# Side-chain swaps in a nanobody against a Kickxellaceae steroid-binding protein

Target, a steroid-binding protein from Kickxellaceae, or one domain of it: MSSQKFTLRELQNYTGERKGERILLGLNGKVYDVSTGASFYGPGNGYSVFAGRDSTVGLARGSLLRSEMPGPGDAPTTMDRLSETEQKAALSWETRLKQKYPVVGVLVKESPEKEDQEEDQDEEPESS

Starting nanobody (VHH), the binder: EVQLVESGGGVVQPGGSLRLSCAASGFNLYFYYMSWVRQAPGKGPEWVSSIFGDLDFTMYADSVKGRFTISRDNSKNTLYLQMNSLRPEDTALYYCAKDRRRRGTVDRSSQGTLVTVSS

Predicted structure:
């Protein structure tokens, strides 16, 4: 139940854009089902940027910038990549998410056998 | 039509307190990442504080931690910033923003509220 493995590429399919599809969110190596929070995380809603993403850095920094989140071919963010302040924020987020949303899996790195074929990069819009 | 209307600014002595309000209409602020941003004369925008409606998570710039408190009243669709122990360097135009912590940009629907801290 909570042992399903998700690459970041697989996770990005779970944004709630298709009717009936779960909304999943990655944090600190875990995948949360935030579908009951669709008013926050669903398409067009205020936190939709976190849907289908490893949101560790974004939540730790309070940032909605897609460029601060790893792309589909990247490894999941580990806590040792965060500052001490960011680690504390991420742990605080984890504590609160567990109170409301079920953990349904874990984030995993894509297979090494496929790394030469995967060249995805996030596009950053020039706007502000 | 999204609208944000700030109020509660004024002139206050160092060490004083003010509570800023941001009345929202056209959307329910509970469901959005809401921020306070300030802009001192001749300077760029500086992020102050944010509140994340799901889970009531709050964050603060280091310069205001322990002195400022962000909150909201969902029944009034209003965001607040309680500012205590004010310092002259807190003098700025304060405005609330829907979304984007790092950019500090203002949706053109808001004018901000001026806070002046001087003796």
């Amino acid at each position: 139940m909570s042992s399903q493995k998700f690459t970041l590429r697989e996770l990005q399919n779970y944004t709630g854009e298709r009717k009936g599809e779960r909304i999943l969110l990655g944090l600190n190596g875990k995948v949360y089902d935030v579908s009951t929070g669709a008013s926050f995380y669903g398409p067009g809603n205020g936190y939709s940027v976190f849907a289908g993403r490893d949101s560790t850095v974004g939540l730790a920094r309070g940032s909605l910038l897609r460029s601060e989140m790893p792309g589909p071919g990247d490894a999941p963010t580990t806590m040792d990549r965060l500052s001490e302040t960011e680690q504390k924020a991420a742990l605080s987020w984890e504590t609160r998410l567990k109170q409301k949303y079920p953990v349904v899996g874990v984030l995993v790195k894509e297979s090494p056998e496929k790394e030469d074929q995967e060249e995805d990069q996030d596009e950053e819009p020039e706007s502000s | 039509e999204v609208q944000l209307v700030e109020s509660g600014g004024g002139v206050v002595q160092p060490g004083g307190s003010l509570r800023l309000s941001c009345a929202a209409s056209g959307f329910n602020l509970y469901f959005y990442y809401m921020s306070w941003v300030r802009q001192a004369p001749g300077k760029g925008p500086e992020w102050v504080s944010s509140i994340f409606g799901d889970l009531d998570f709050t964050m603060y710039a280091d310069s205001v931690k322990g002195r400022f408190t962000i909150s909201r009243d969902n029944s009034k669709n209003t965001l607040y910033l309680q500012m205590n122990s004010l310092r002259p360097e807190d003098t700025a135009l304060y405005y609330c923003a829907k979304d984007r912590r790092r950019r500090g940009t203002v949706d053109r629907s808001s004018q901000g509220t001026l806070v002046t801290v001087s003796s």

The site on the target was largely helical. It combined aromatic residues (Phe40, Tyr41, Tyr47, Phe50, Trp93, Tyr101), the basic Arg96 and Lys100, and a stretch from Leu59 to Leu65 that ran from helix into loop. Both chains are numbered sequentially, without an antibody scheme. Structures and outcomes alike came from computation, and none was measured in an assay.

## D54N

Binder Asp54 lay against target Phe40, Tyr41, Tyr47 and Tyr101, hydrogen-bonded to Tyr41 and Tyr101, and formed a salt bridge with Lys100. The predicted verdict on D54N was strongly detrimental, and the starting design remained the running best. The mutant could not be placed reliably on the target. Because asparagine keeps the size of aspartate, the lost charge and altered hydrogen bonding were the likely causes.

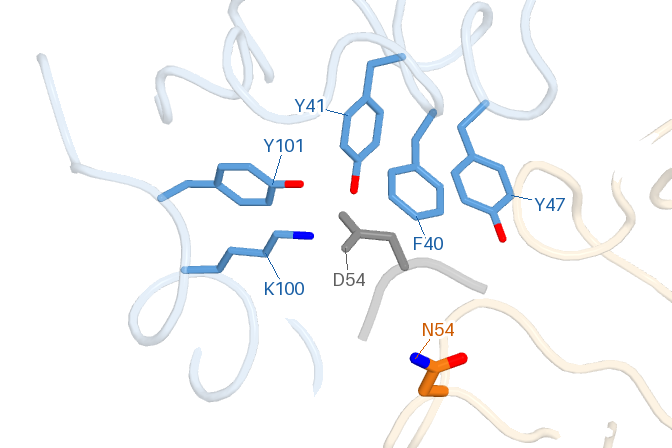
D54N, laid onto the earlier pose, with the old side chain gray, the new one orange, and target Phe40, Tyr41, Tyr47, Lys100 and Tyr101 blue. Throughout, dashed lines are the polar contacts of just the one model drawn; the text follows the consensus of the predictions, so the two can differ.

## Y33M

Binder Tyr33 touched target Tyr47, Gly62 and Leu64 and hydrogen-bonded to the Gly62 backbone. Versus the running best, Y33M was predicted to bind better, and it was carried forward. Met33 kept only the contacts with Gly62 and Leu64. The contacts alone did not explain the gain, though a slimmer, flexible side chain may have fitted this target loop more easily.

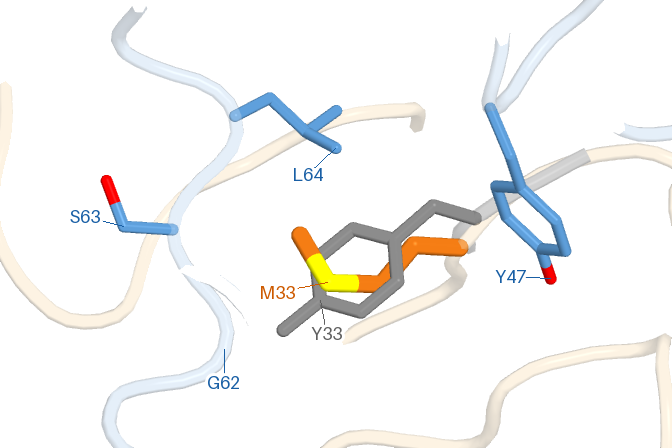
Y33M beside target Tyr47, Gly62, Ser63 and Leu64.

## Y30F/D54W/M59Y

In the binder, Tyr30 rested on target Phe40, Asp54 bonded to target Tyr41, Lys100 and Tyr101, and Met59 touched target Arg61 and Gly62. The modelled effect of Y30F/D54W/M59Y was to weaken binding greatly, and the mutant was dropped. Phe30 only grazed Phe40, and Trp54 met Phe40 and Lys100 without polar bonds. Tyr59 added hydrogen bonds to target Trp93 and the Leu59 backbone, while binder Leu55 and Phe57 lost some packing. Losing aspartate plausibly contributed, but no swap was isolated.

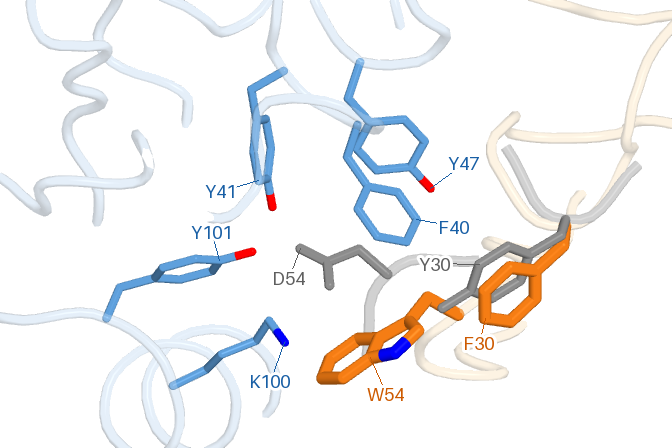
D54W and Y30F with target Phe40, Tyr41, Tyr47, Lys100 and Tyr101.

## F57Y

Binder Phe57 lay along a target helix at Ser92, Trp93 and Arg96. The computed verdict on F57Y was inconsequential, so the swap was not kept. Tyr57 retained those contacts and hydrogen-bonded to the backbone of target Ala89. That bond may only have repaid the cost of taking the hydroxyl out of water.

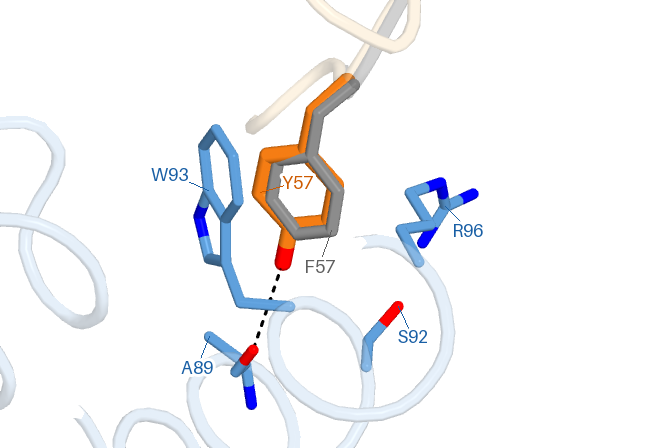
F57Y against target Ala89, Ser92, Trp93 and Arg96.

## F31Y/F52E/D54N

Binder Phe31 touched target Ser39 and Phe40, binder Phe52 touched target Tyr47, Gly62 and Trp93, and binder Asp54 held its polar network. Versus the running best, F31Y/F52E/D54N was predicted to bind far worse and was set aside. The pose shifted, although Tyr31 kept the same partners. Glu52 hydrogen-bonded to Tyr47 and touched Trp93, and Asn54 hydrogen-bonded to target Tyr41, Lys100 and Tyr101 without a salt bridge. Either the charge added among aromatic rings or the charge removed beside lysine could have been costly.

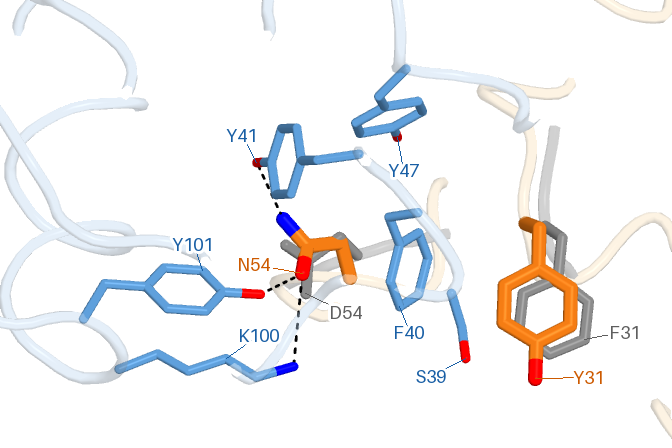
D54N and F31Y with target Ser39, Phe40, Tyr41, Lys100 and Tyr101.

## D54Y/L55Y/D56K

Binder Asp54 paired with target Lys100, and its neighbour Leu55 contacted target Trp93, Arg96, Leu97 and Lys100. Binder Asp56 only brushed Arg96. What D54Y/L55Y/D56K did to predicted binding was weaken it sharply, leaving the running best unchanged. No dependable pose emerged. Removing two acids and adding a lysine near a basic helix was probably unfavourable, and the new rings may have crowded it.

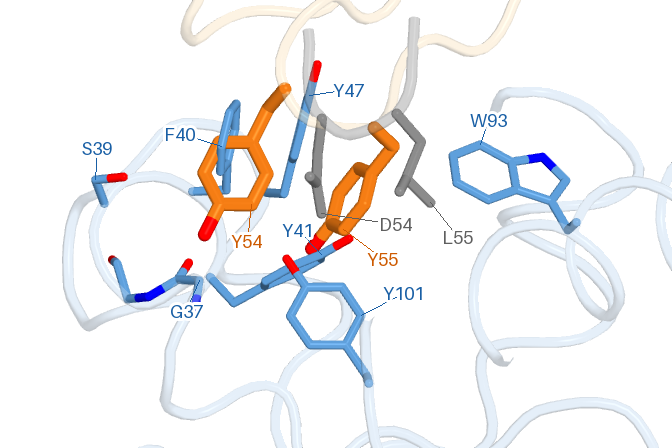
D54Y and L55Y, laid onto the earlier pose, near target Phe40, Tyr41, Tyr47, Trp93 and Tyr101.

## F52L

Binder Phe52 sat against target Tyr47, Gly62 and Trp93. The F52L mutant was computed to be detrimental and was not kept. Leu52 touched target Gly46 and Tyr47, with a backbone hydrogen bond to the latter, but no longer reached Trp93. The pose shifted, taking binder Phe57 from target Ser92 toward Leu59 and Gly62. A shorter, branched side chain may have been unable to span Tyr47 and Trp93.

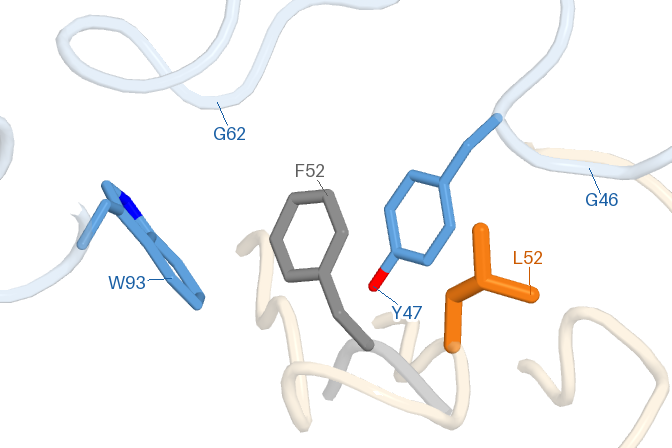
F52L among target Gly46, Tyr47, Gly62 and Trp93.

## M33W

Binder Met33 rested on target Gly62 and Leu64. Versus the running best, M33W was expected to bind worse, so methionine stayed. Trp33 kept both contacts and also reached target Phe50. Since tyrosine had likewise touched more and fared worse than methionine, this position seemed to accommodate large rings poorly.

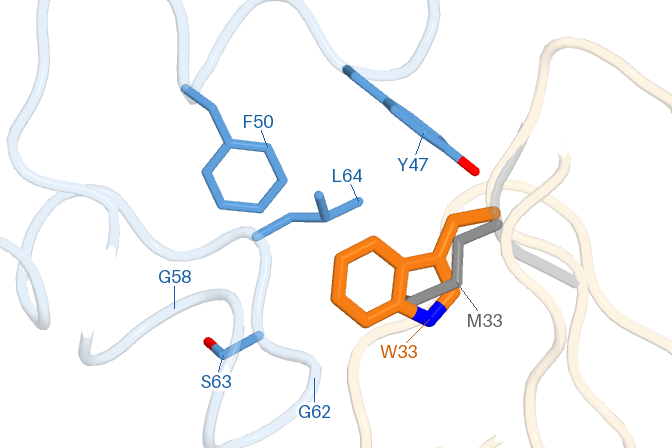
M33W with target Tyr47, Phe50, Gly62 and Leu64.

## M59I

Binder Met59 lay over target Arg61 and Gly62. The effect of M59I on modelled binding was to weaken it severely, and the swap was discarded. The mutant's placement was too uncertain to assign contacts. Isoleucine branches next to the backbone and perhaps could not follow this surface as methionine did.

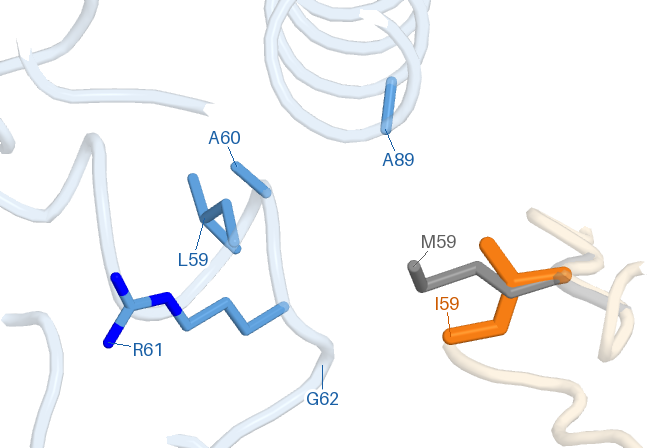
M59I, laid onto the earlier pose, beside target Leu59, Ala60, Arg61 and Gly62.

## F52M/F57Y/R102G

In the binder, Phe52 contacted target Tyr47, Gly62 and Trp93, Phe57 contacted target Ser92, Trp93 and Arg96, and Arg102 skimmed target Arg61 and Gly62. The predicted verdict on F52M/F57Y/R102G was beneficial, and it became the running best.

Met52 fitted against target Tyr47, Phe50 and Trp93, Tyr57 kept Trp93 and Arg96, and Gly102 made only glancing contact. New backbone hydrogen bonds joined binder Met33 to target Tyr47 and binder Arg101 to target Leu64, while binder Asp54 and Leu55 lost some packing. Methionine may have suited the aromatic cluster, and glycine may have freed its loop or eased repulsion from target Arg61. This mutant could not separate those contributions.

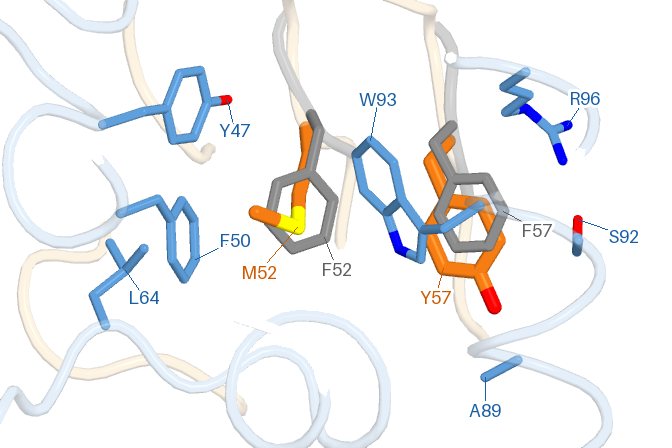
F52M and F57Y with target Tyr47, Phe50, Ser92, Trp93 and Arg96.

## M33Y/M52F/Y57F

These swaps restored three starting residues. Binder Met33 had touched target Gly62 and Leu64, binder Met52 the aromatic cluster, and binder Tyr57 target Trp93 and Arg96. Versus the running best, M33Y/M52F/Y57F was predicted to bind far worse and was dropped. Tyr33 regained its hydrogen bond to Gly62, Phe52 added target Tyr41, and Phe57 added target Ala89 and Ser92. The broader contacts did not explain the decline.

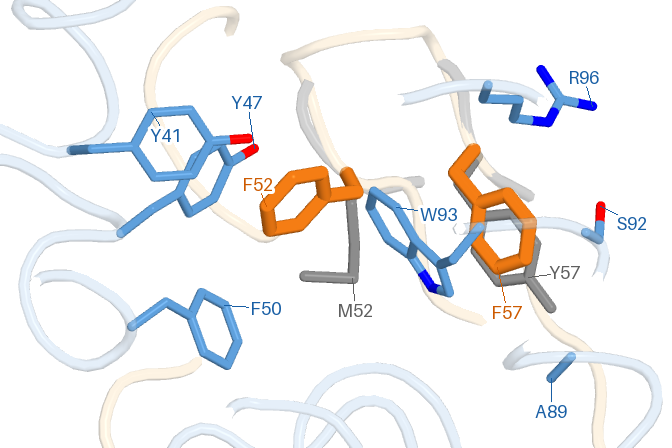
M52F and Y57F with target Tyr41, Tyr47, Phe50, Trp93 and Arg96.

## M52D

Binder Met52 nestled among target Tyr47, Phe50 and Trp93. What M52D did to computed binding was weaken it greatly, so methionine was retained. Asp52 hydrogen-bonded to Tyr47 and still touched Trp93, but lost Phe50. Backbone hydrogen bonds from binder Tyr32 and Met33 to Tyr47 disappeared, as did that from binder Arg101 to target Leu64. Burying a carboxylate among rings probably cost more than the new bond returned.

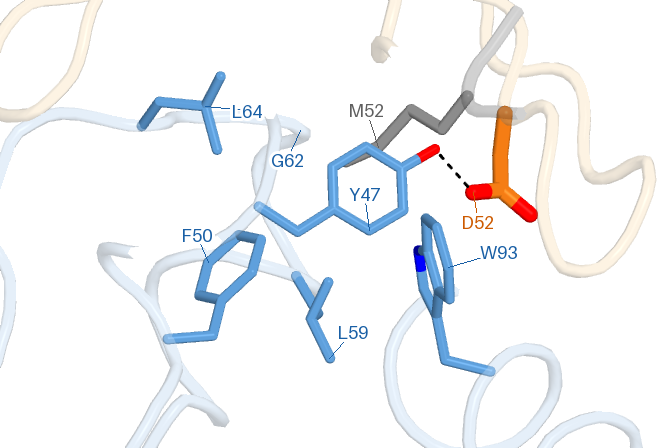
M52D among target Tyr47, Phe50, Leu64 and Trp93.

## Y57F

Binder Tyr57 leaned on target Trp93 and Arg96. Taken alone, Y57F was predicted to be detrimental, and tyrosine stayed. Phe57 kept both partners and added target Ser92, so the contacts offered no clear reason. The hydroxyl had made little difference earlier, which suggested that its value depended on the changes at binder position 52, 102 or both.

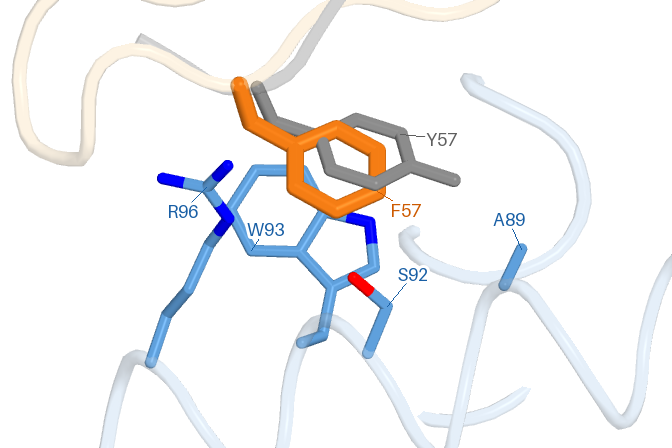
Y57F against target Ala89, Ser92, Trp93 and Arg96.

## G53L

Binder Gly53 made a backbone hydrogen bond to target Tyr47. Versus the running best, G53L was expected to bind far worse and was rejected. No trustworthy pose was obtained. With the backbone so close to the target, there was probably too little room for leucine.

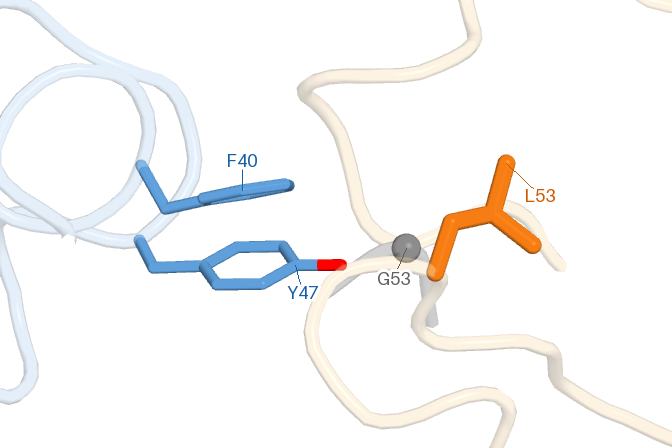
G53L next to target Phe40 and Tyr47.

## D54V

Binder Asp54 still touched target Phe40 and bonded to Tyr41, Lys100 and Tyr101. The predicted effect of D54V was to weaken binding markedly, and aspartate remained. Val54 kept only the Phe40 contact, although binder Leu55 regained target Trp93. Nonpolar packing apparently could not replace the hydrogen bonds and salt bridge.

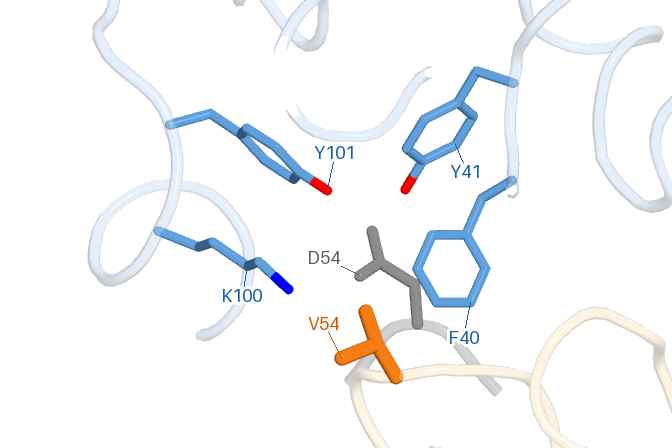
D54V with target Phe40, Tyr41, Lys100 and Tyr101.

## G53S

Binder Gly53 met the target only through its backbone bond to Tyr47. The computed verdict on G53S was inconsequential, and glycine was kept. Ser53 preserved that bond, added another to Tyr47 and touched target Phe40, while binder Tyr32 lost its own backbone bond to Tyr47. A small side chain seemed to fit, with gains and losses roughly cancelling.

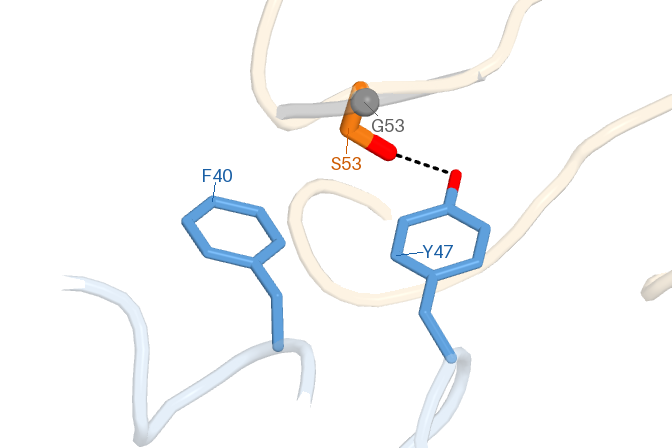
G53S next to target Phe40 and Tyr47.

## Y32I/D54Y/Y57L

Binder Tyr32 touched target Gly46 and made a backbone bond to Tyr47, binder Asp54 held its polar network, and binder Tyr57 lay on target Trp93 and Arg96. Versus the running best, Y32I/D54Y/Y57L was predicted to bind far worse and was not adopted. Ile32 and Leu57 scarcely reached the target. Tyr54 touched target Phe40, Trp93, Arg96 and Lys100 but formed no polar bonds. Each swap removed an interaction, so all three may have contributed.

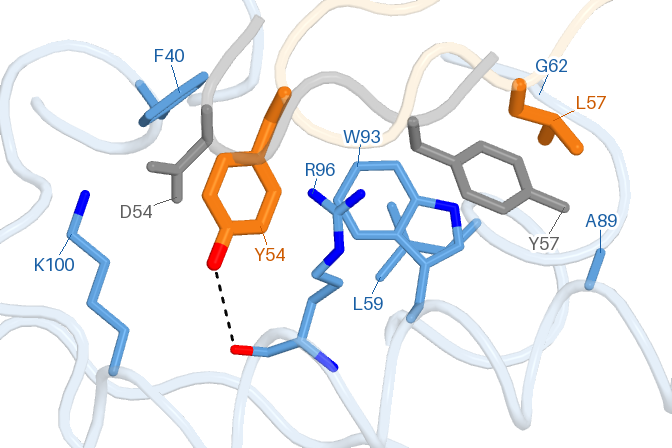
D54Y and Y57L with target Phe40, Ala89, Trp93, Arg96 and Lys100.

## The final design and what the target favoured

The overall best design carried Y33M/F52M/F57Y/R102G: EVQLVESGGGVVQPGGSLRLSCAASGFNLYFYMMSWVRQAPGKGPEWVSSIMGDLDYTMYADSVKGRFTISRDNSKNTLYLQMNSLRPEDTALYYCAKDRRGRGTVDRSSQGTLVTVSS

It was predicted to bind far better than the starting nanobody, with moderate confidence in the modelled interface.

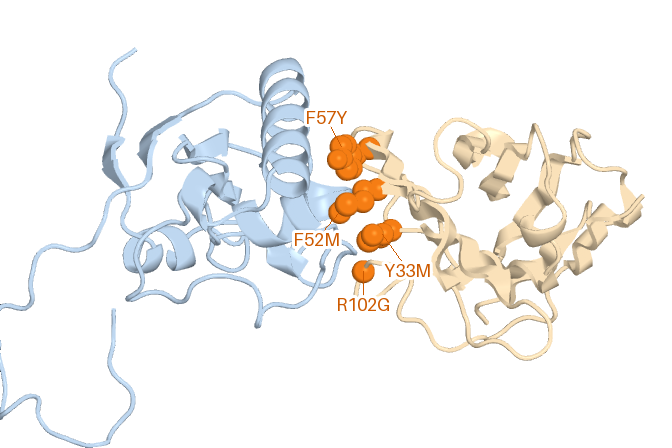
The whole final complex, with the target pale blue, the binder pale orange, and side chains that differ from the start as orange spheres.

The predictions most consistently favoured aspartate at binder position 54, where it joined target Tyr41, Tyr101 and Lys100. Every mutant that replaced it fared far worse, including the single swaps to asparagine and valine. Binder position 53 needed to stay small, accepting glycine or serine but not leucine.

At binder position 52, the predictions favoured a nonpolar side chain long enough to span target Tyr47 and Trp93. Leucine and acidic residues were disfavoured, and methionine was never compared with phenylalanine in isolation. Around target Gly62, flexible methionine was preferred to large rings at binder position 33 and to isoleucine at 59. Binder position 57 suited a ring against target Trp93 and Arg96, preferably tyrosine in the final setting. Binder Gly102 accompanied a gain but was not tested alone.

Overall, the predictions favoured an acid beside target Lys100 and pliable nonpolar side chains against the aromatic cluster and adjoining loop. They argued against placing an acid within that cluster or adding bulk merely to make more contacts.